# Tuning a nanobody against a nuclear transport factor 2 family protein

The target was a nuclear transport factor 2 family protein from Hyphomicrobiales, possibly one domain of it.

Target sequence: MQTTSVSRQIADLDRALLEQRFATVLELCSKGDVEGVAAYFTPDVVYAGGTWRYYLLAQRREGREACAEMLRALYVTYESLGSRIDFLTVEGDRAALKRTTRLRHRGNGKVADVAICNFLRLRDGLICEYSEFPDTLAIAELDE

Starting nanobody, numbered sequentially along the chain: EVQLVESGGGLVQAGGSLRLSCVASGIDFSKNIFAWYRQPPGNERDWVATIYIDAAMYADSVKGRFTVSRDNAKNTLYLQMNSLEPEDTATYYCWDYMNRIWGQGTLVTVSS

This is the structural model for those sequences.
Amino acid sequence: MQTTSVSRQIADLDRALLEQRFATVLELCSKGDVEGVAAYFTPDVVYAGGTWRYYLLAQRREGREACAEMLRALYVTYESLGSRIDFLTVEGDRAALKRTTRLRHRGNGKVADVAICNFLRLRDGLICEYSEFPDTLAIAELDE
Amino acid sequence: EVQLVESGGGLVQAGGSLRLSCVASGIDFSKNIFAWYRQPPGNERDWVATIYIDAAMYADSVKGRFTVSRDNAKNTLYLQMNSLEPEDTATYYCWDYMNRIWGQGTLVTVSS
């Protein structure tokens, strides 16, 4: 039997529950349910930026509605055909999520599996800050 | 120089239909992302629909009743509103995502 501490067991349980929550959020994304996704944000959520080259998703956005507006632009451009969580690391109120999402570009019909990293901060079980870093070469090829 | 001008609003009976237009000038219309928002009296703006090329997303409250479309030759965005309800009463705005410009709005009043 491997040695475990109470702190490690609590962290493992917290990660498992958080992983289920992120899986639910990703399923809402694949349904295009931006309002459902935004319900997992605090009202004062901050998108801290990322590497989406051609959209407002590279820039800081503040507030639930600004983030929802940004997500609508993303999901009207790319359809999520499903996601796999590759791993999740949790430390305190911070999480790092790596996922692989199959995206279809709605303008040209191209499909690709895109690795995406999210860095998140949580408050009261909701996302209060996040950033998003897709594989930019995969996105560039998907955009043409 | 970038301008969005909405039209087509008016008074309509519940169950009726209206088509709103948003004419854009000073922009590259064909590859832009546009949205319709609405502001009910005394409330904040609510998202209605977003369009990119021929792909569209809709708020749950309007799905199946409203259709957003575009005519690239006329630089015009449309919102077809069917089966109107009193709760659809609002000033309707078009929004240009890339230039971050609002139109001036067009009032729709749905009477019961």
């Amino acid at each position: 039997m491997q040695t475990t501490s109470v702190s490690r067991q609590i962290a493992d349980l917290d990660r498992a529950l958080l992983e289920q929550r992120f899986a639910t959020v990703l399923e809402l994304c694949s349904k295009g349910d931006v309002e459902g996704v935004a319900a997992y944000f605090t009202p004062d959520v901050v998108y801290a930026g990322g590497t989406w080259r051609y959209y407002l998703l590279a820039q800081r956005r503040e507030g639930r509605e600004a983030c929802a507006e940004m997500l609508r632009a993303l999901y009207v451009t790319y359809e999520s055909l499903g996601s796999r969580i590759d791993f999740l690391t949790v430390e305190g109120d911070r999480a790092a999520l790596k996922r692989t999402t199959r995206l279809r570009h709605r303008g040209n019909g191209k499909v690709a599996d895109v690795a995406i990293c999210n860095f998140l901060r949580l408050r009261d079980g909701l996302i209060c800050e996040y950033s998003e870093f897709p594989d930019t070469l995969a996105i560039a090829e998907l955009d043409e | 120089e970038v301008q969005l001008v909405e039209s087509g609003g008016g008074l309509v009976q519940a169950g009726g239909s209206l088509r709103l237009s948003c004419v854009a000038s000073g922009i590259d219309f064909s590859k832009n992302i546009f949205a319709w928002y609405r502001q009910p009296p005394g409330n904040e703006r609510d998202w209605v629909a977003t369009i990119y090329i021929d792909a569209a997303m809709y708020a749950d409250s309007v799905k199946g009743r409203f259709t957003v479309s575009r005519d690239n030759a006329k630089n015009t965005l449309y919102l077809q509103m069917n089966s109107l309800e009193p709760e659809d009463t609002a000033t309707y705005y078009c929004w240009d995502y890339m230039n971050r410009i609002w139109g001036q709005g067009t009032l729709v009043t749905v009477s019961s």

All structures and binding outcomes here are computed predictions, with no experimental affinity data behind them.

## The CDRs along the target's helix and loops

With R100E, the binder likely ranked above the starting design. In CDR3, R100 had sat close to the like-charged target R61, whereas E100 only grazed target Q59. Relief of repulsion probably explains the gain, although binder Y97 also picked up target L56 and binder I33 lost target Y55. This mutant became the incumbent, the best design so far and the basis for further changes.

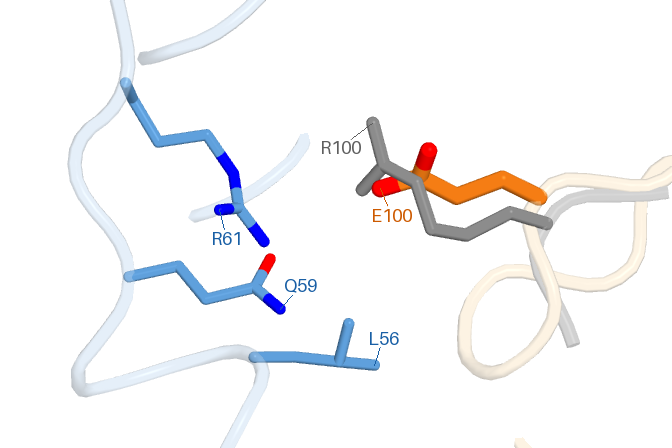
R100E near target L56, Q59 and R61, with the old side chain gray, the new one orange and target residues blue. In every panel, a dashed line is a polar contact in that particular model; the description keeps to bonds found in a majority of the models.

Model output for A55Q, in CDR2, showed impaired binding, and the incumbent stayed. Glutamine lay against target loop residue R106 just as alanine had, while binder Y37 gained a hydrogen bond to target E65 and binder M57 reached target R72. These contacts do not explain the decline.

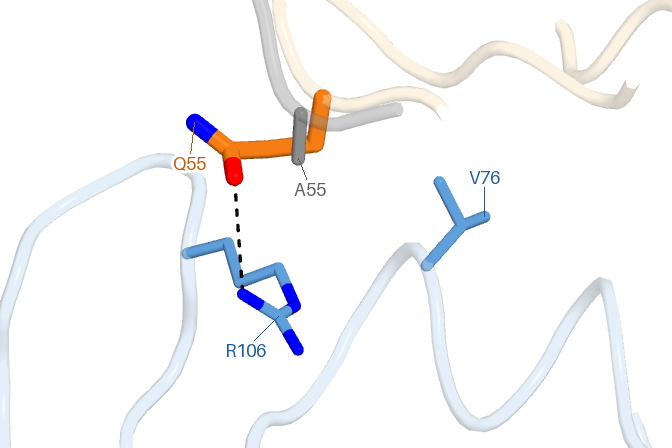
A55Q beside target V76 and R106.

After I33E, the binder was predicted to hold the target far more loosely than the incumbent did. In CDR1, I33 had rested on A73 of a target helix, but the mutant could not be placed reliably. A charge is probably costly against such a small nonpolar residue, which offers nothing to replace lost water.

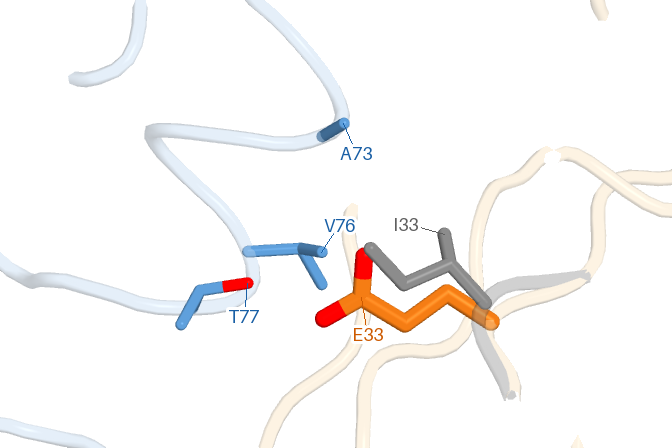
I33E laid onto the incumbent's pose, near target A73, V76 and T77.

Should the binder carry Y97G, the prediction ran, its affinity would fall. This CDR3 tyrosine had covered target L56, E69, M70 and A73 and hydrogen-bonded to R61; glycine merely brushed L56. New contacts from binder M57, W95 and E100 apparently could not make up for the missing side chain.

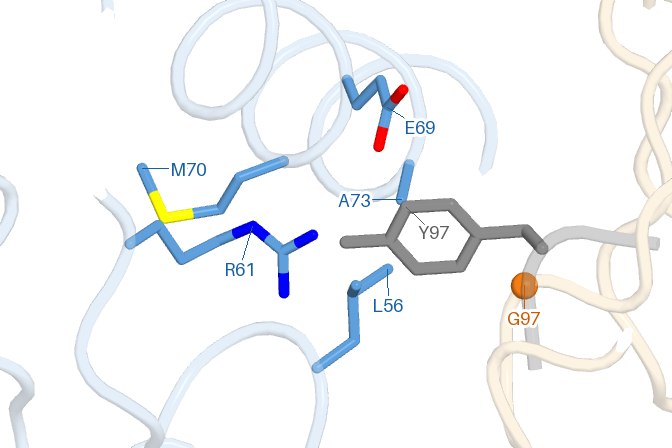
Y97G among target L56, R61, E69, M70 and A73.

With I33K, the binder likely ranked far below the incumbent. Lysine kept target A73, reached V76 and T77, and hydrogen-bonded to T77. Binder E100 gained target L56, but binder Y97 lost target M70 and its bond to R61. With both charges faring badly, position 33 seemed to need a nonpolar side chain more than extra contacts.

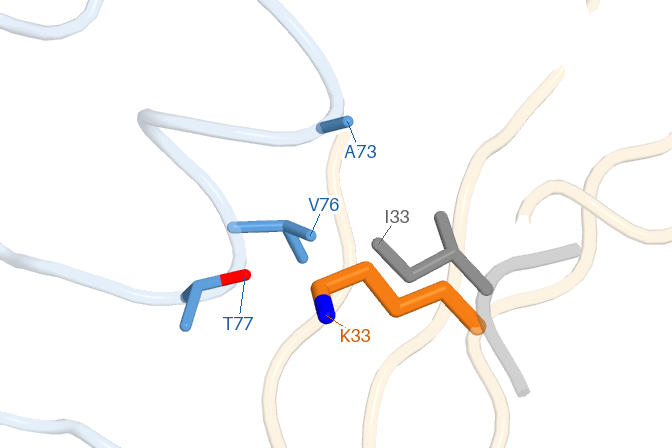
I33K against target A73, V76 and T77.

## CDR2 beside target V76 and R106

Model output for A55G indicated severely impaired binding. Alanine had touched target R106, and the glycine mutant had no dependable pose. Removing the methyl group may have both sacrificed that contact and made CDR2 too flexible.

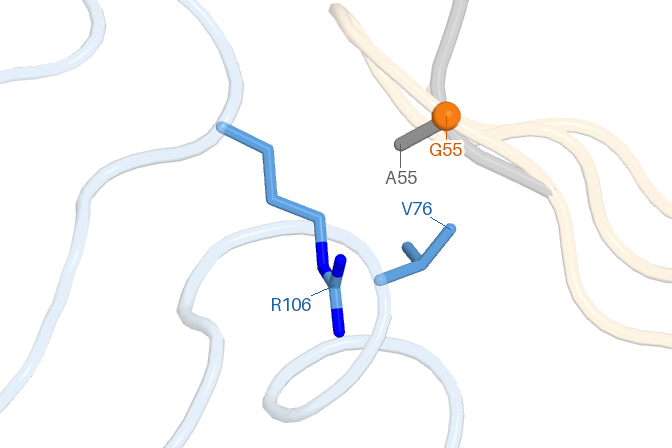
A55G laid onto the incumbent's pose, beside target V76 and R106.

After Y52L, the binder was expected to grip the target much more loosely than the incumbent did. Tyrosine had spanned target V76 and T77 in the helix and H105 in a strand; with leucine, no convincing complex emerged. A shorter, branched side chain probably could not cover the same surface.

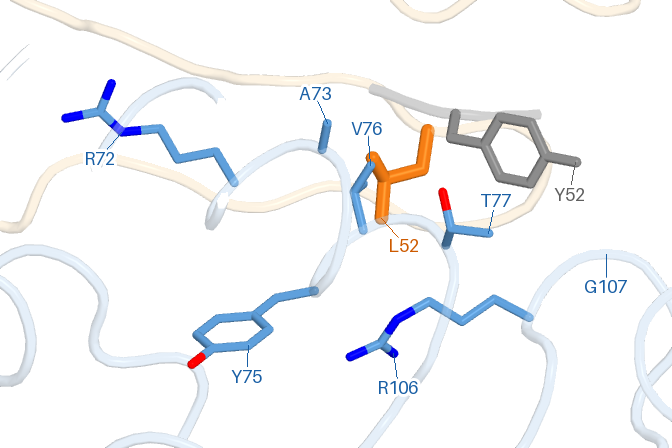
Y52L laid onto the incumbent's pose, near target R72, A73, Y75, V76, T77, R106 and G107.

Were the binder to carry A55P, its computed affinity would drop. Proline still met target R106, and binder I33 gained target V76. However, binder Y52 lost target H105, and binder Y97 lost target M70 and its bond to R61. Proline's constrained backbone may have shifted how the binder sat.

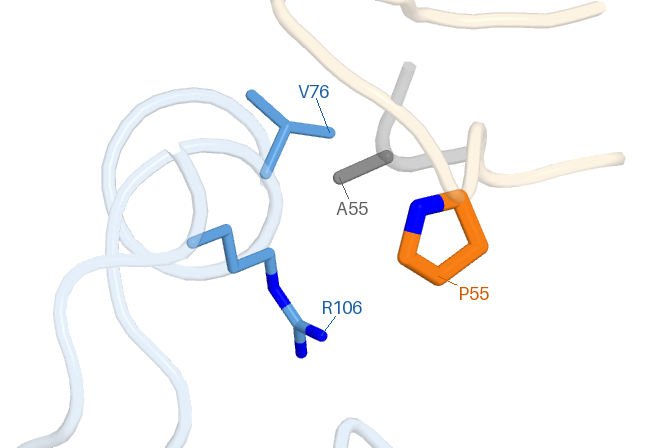
A55P beside target V76 and R106.

With Y52F, the binder likely ranked far beneath the incumbent. Phenylalanine retained target V76, T77 and H105, although binder Y97 again lost target M70 and the R61 bond. The missing hydroxyl had no evident hydrogen-bond partner on the target, so the contacts hardly explain so large a fall. An aromatic ring alone was apparently insufficient, and the incumbent still carried only R100E.

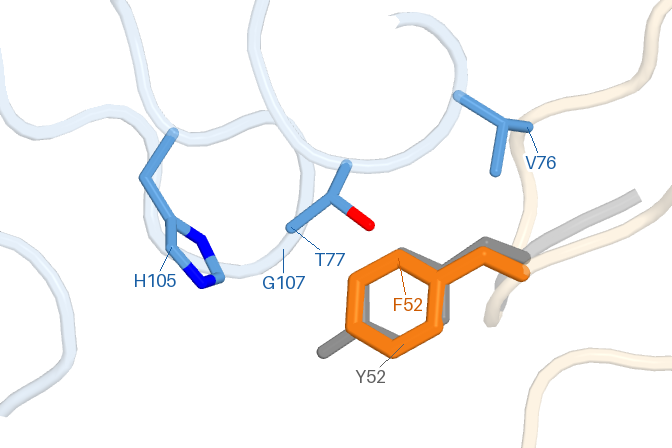
Y52F against target V76, T77, H105 and G107.

## The patches around target E69 and R106

Model output for W95R pointed to improved binding. In the incumbent, this CDR3 tryptophan had scarcely reached E69 on the target helix, whereas arginine formed a salt bridge with it. Replacing a marginal contact with a complementary charge plausibly explains the gain. The mutant became the incumbent, keeping R100E.

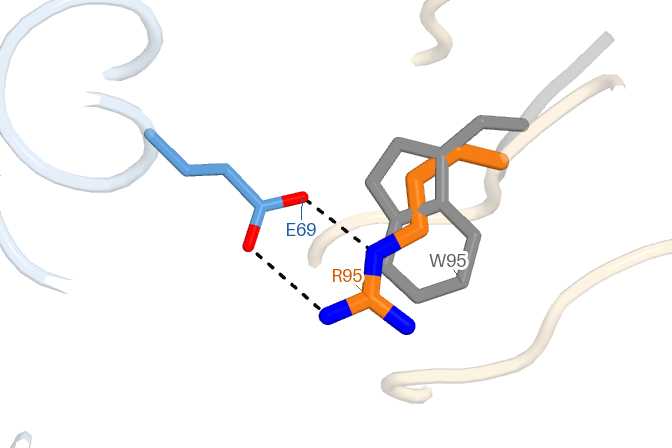
W95R facing target E69.

After Y52W and A55H together, the binder was predicted to hold on more tightly than the incumbent did. W52 kept target V76, T77 and H105 and extended to R106 and G107. H55 stayed against target R106 and added a hydrogen bond to its backbone, while binder I33 gained target T77. Broader coverage and the new bond may both have helped, but neither change was tested alone. Both were carried into the new incumbent.

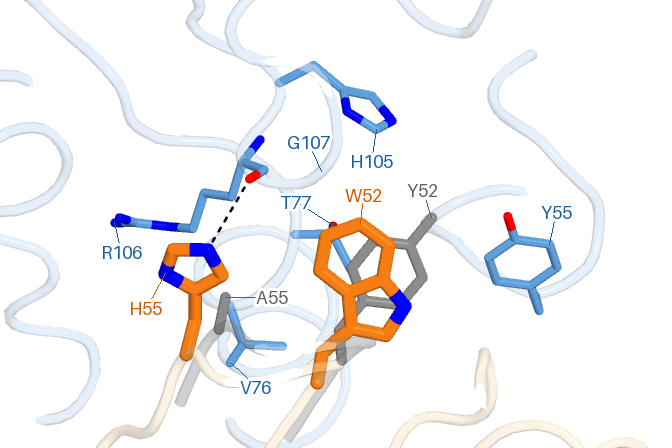
Y52W and A55H near target Y55, V76, T77, H105, R106 and G107.

Should the binder carry H55D and Y97W, its affinity was expected to fall steeply. Binder H55 had bonded to the backbone of target R106, while binder Y97 had bonded to the backbone of target Y55 and lain against Y55, E69, M70 and A73. The double mutant yielded no trustworthy pose. Aspartate may have forfeited the backbone bond, or tryptophan may have crowded its site; their effects could not be separated.

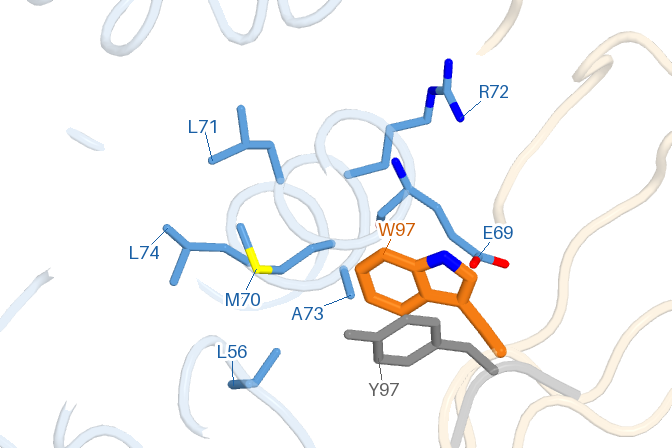
Y97W laid onto the incumbent's pose, near target L56, E69, M70, L71, R72, A73 and L74.

## CDR3 facing target E69 and R61

With R95E and E100K, the binder likely ranked far below the incumbent. R95 had paired with target E69, and E100 had lightly touched target Q59 and R61; the mutant could not be positioned with confidence. Each reversal would put like charges near each other, so either could have contributed.

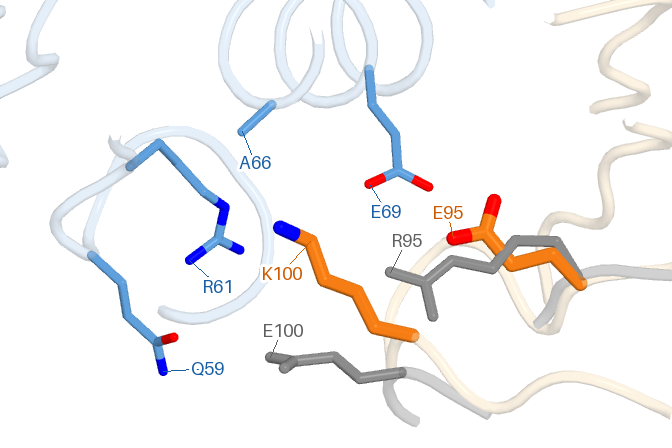
R95E and E100K laid onto the incumbent's pose, near target Q59, R61, A66 and E69.

Model output for Y97N showed greatly impaired binding, with no reliable complex. Asparagine can form hydrogen bonds, but probably could not match tyrosine's reach to the target Y55 backbone or its coverage of E69, M70 and A73. Like glycine earlier, it suggested that this position needed the ring.

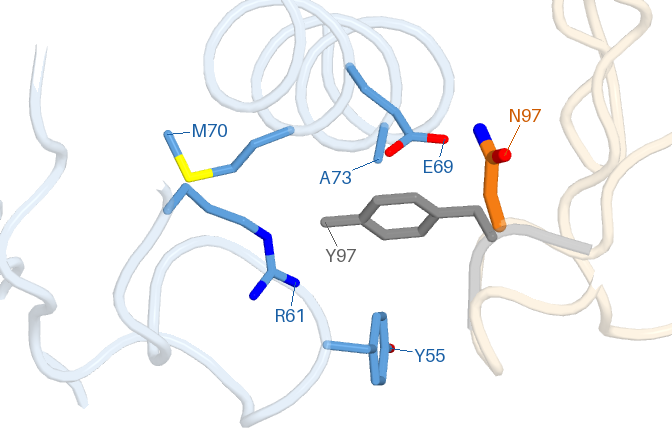
Y97N laid onto the incumbent's pose, among target Y55, R61, E69, M70 and A73.

After R95E alone, the binder was predicted to hold on far more loosely than the incumbent did. Again no credible pose emerged, presumably because the salt bridge to target E69 gave way to repulsion. This change was thus damaging enough by itself, leaving the effect of E100K unknown.

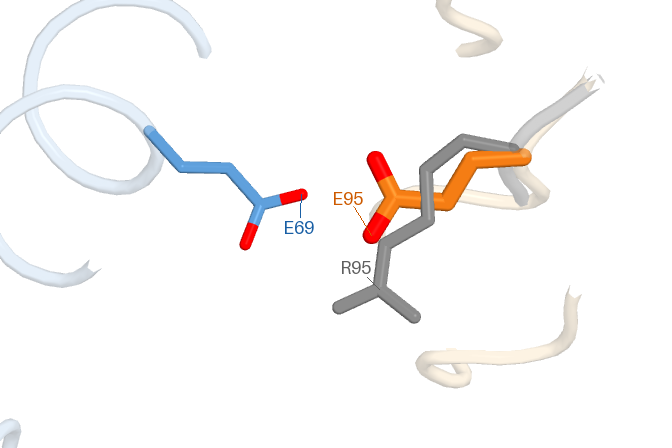
R95E laid onto the incumbent's pose, facing target E69.

Were the binder to carry R95Y, its modelled affinity would fall sharply. Tyrosine only skimmed target E69, much as tryptophan had, while binder Y97 traded target M70 for L56. Since a neutral replacement also fared poorly, the salt bridge itself seemed to matter.

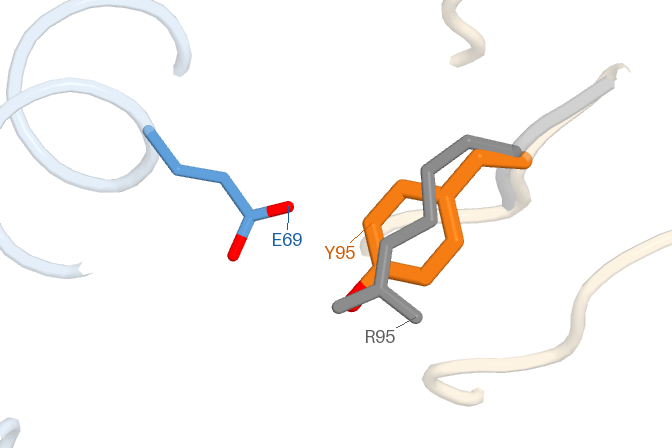
R95Y facing target E69.

## What the target wants from a binder

The best design overall carried Y52W, A55H, W95R and R100E. It had a confidently modelled interface and was predicted to bind far better than the starting nanobody.

Final sequence: EVQLVESGGGLVQAGGSLRLSCVASGIDFSKNIFAWYRQPPGNERDWVATIWIDHAMYADSVKGRFTVSRDNAKNTLYLQMNSLEPEDTATYYCRDYMNEIWGQGTLVTVSS

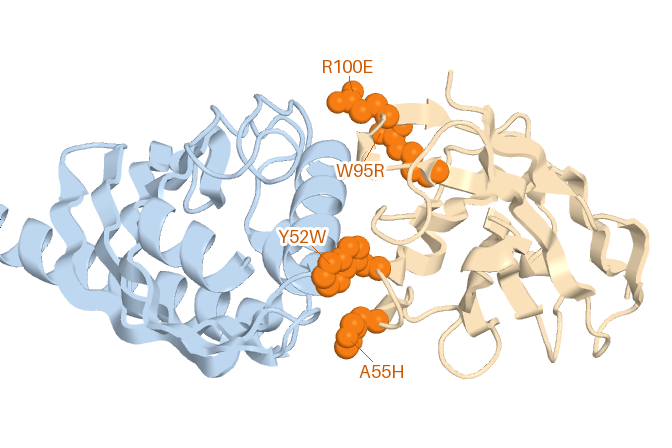
The final complex, with the target pale blue, the binder pale orange and side chains that differ from the start as orange spheres.

The predictions favored charges matched to the target: arginine at binder position 95 to pair with target E69, and glutamate over arginine at 100, near target R61. They favored tyrosine at 97, bridging target Y55 and the helix, and nonpolar isoleucine at 33, against target A73, V76 and T77. In CDR2, they favored W52 and H55 as a pair, covering target V76, T77 and H105 through G107 and bonding to the R106 backbone. Binder Y37, W47, T50, M57 and M98 also contacted the target, but were never varied.

The predictions argued against either charge at binder position 33, leucine or phenylalanine at 52, glycine, proline or glutamine at 55, acidic or aromatic residues at 95, and small side chains at 97. Added contacts were an unreliable guide unless their chemistry suited the target surface.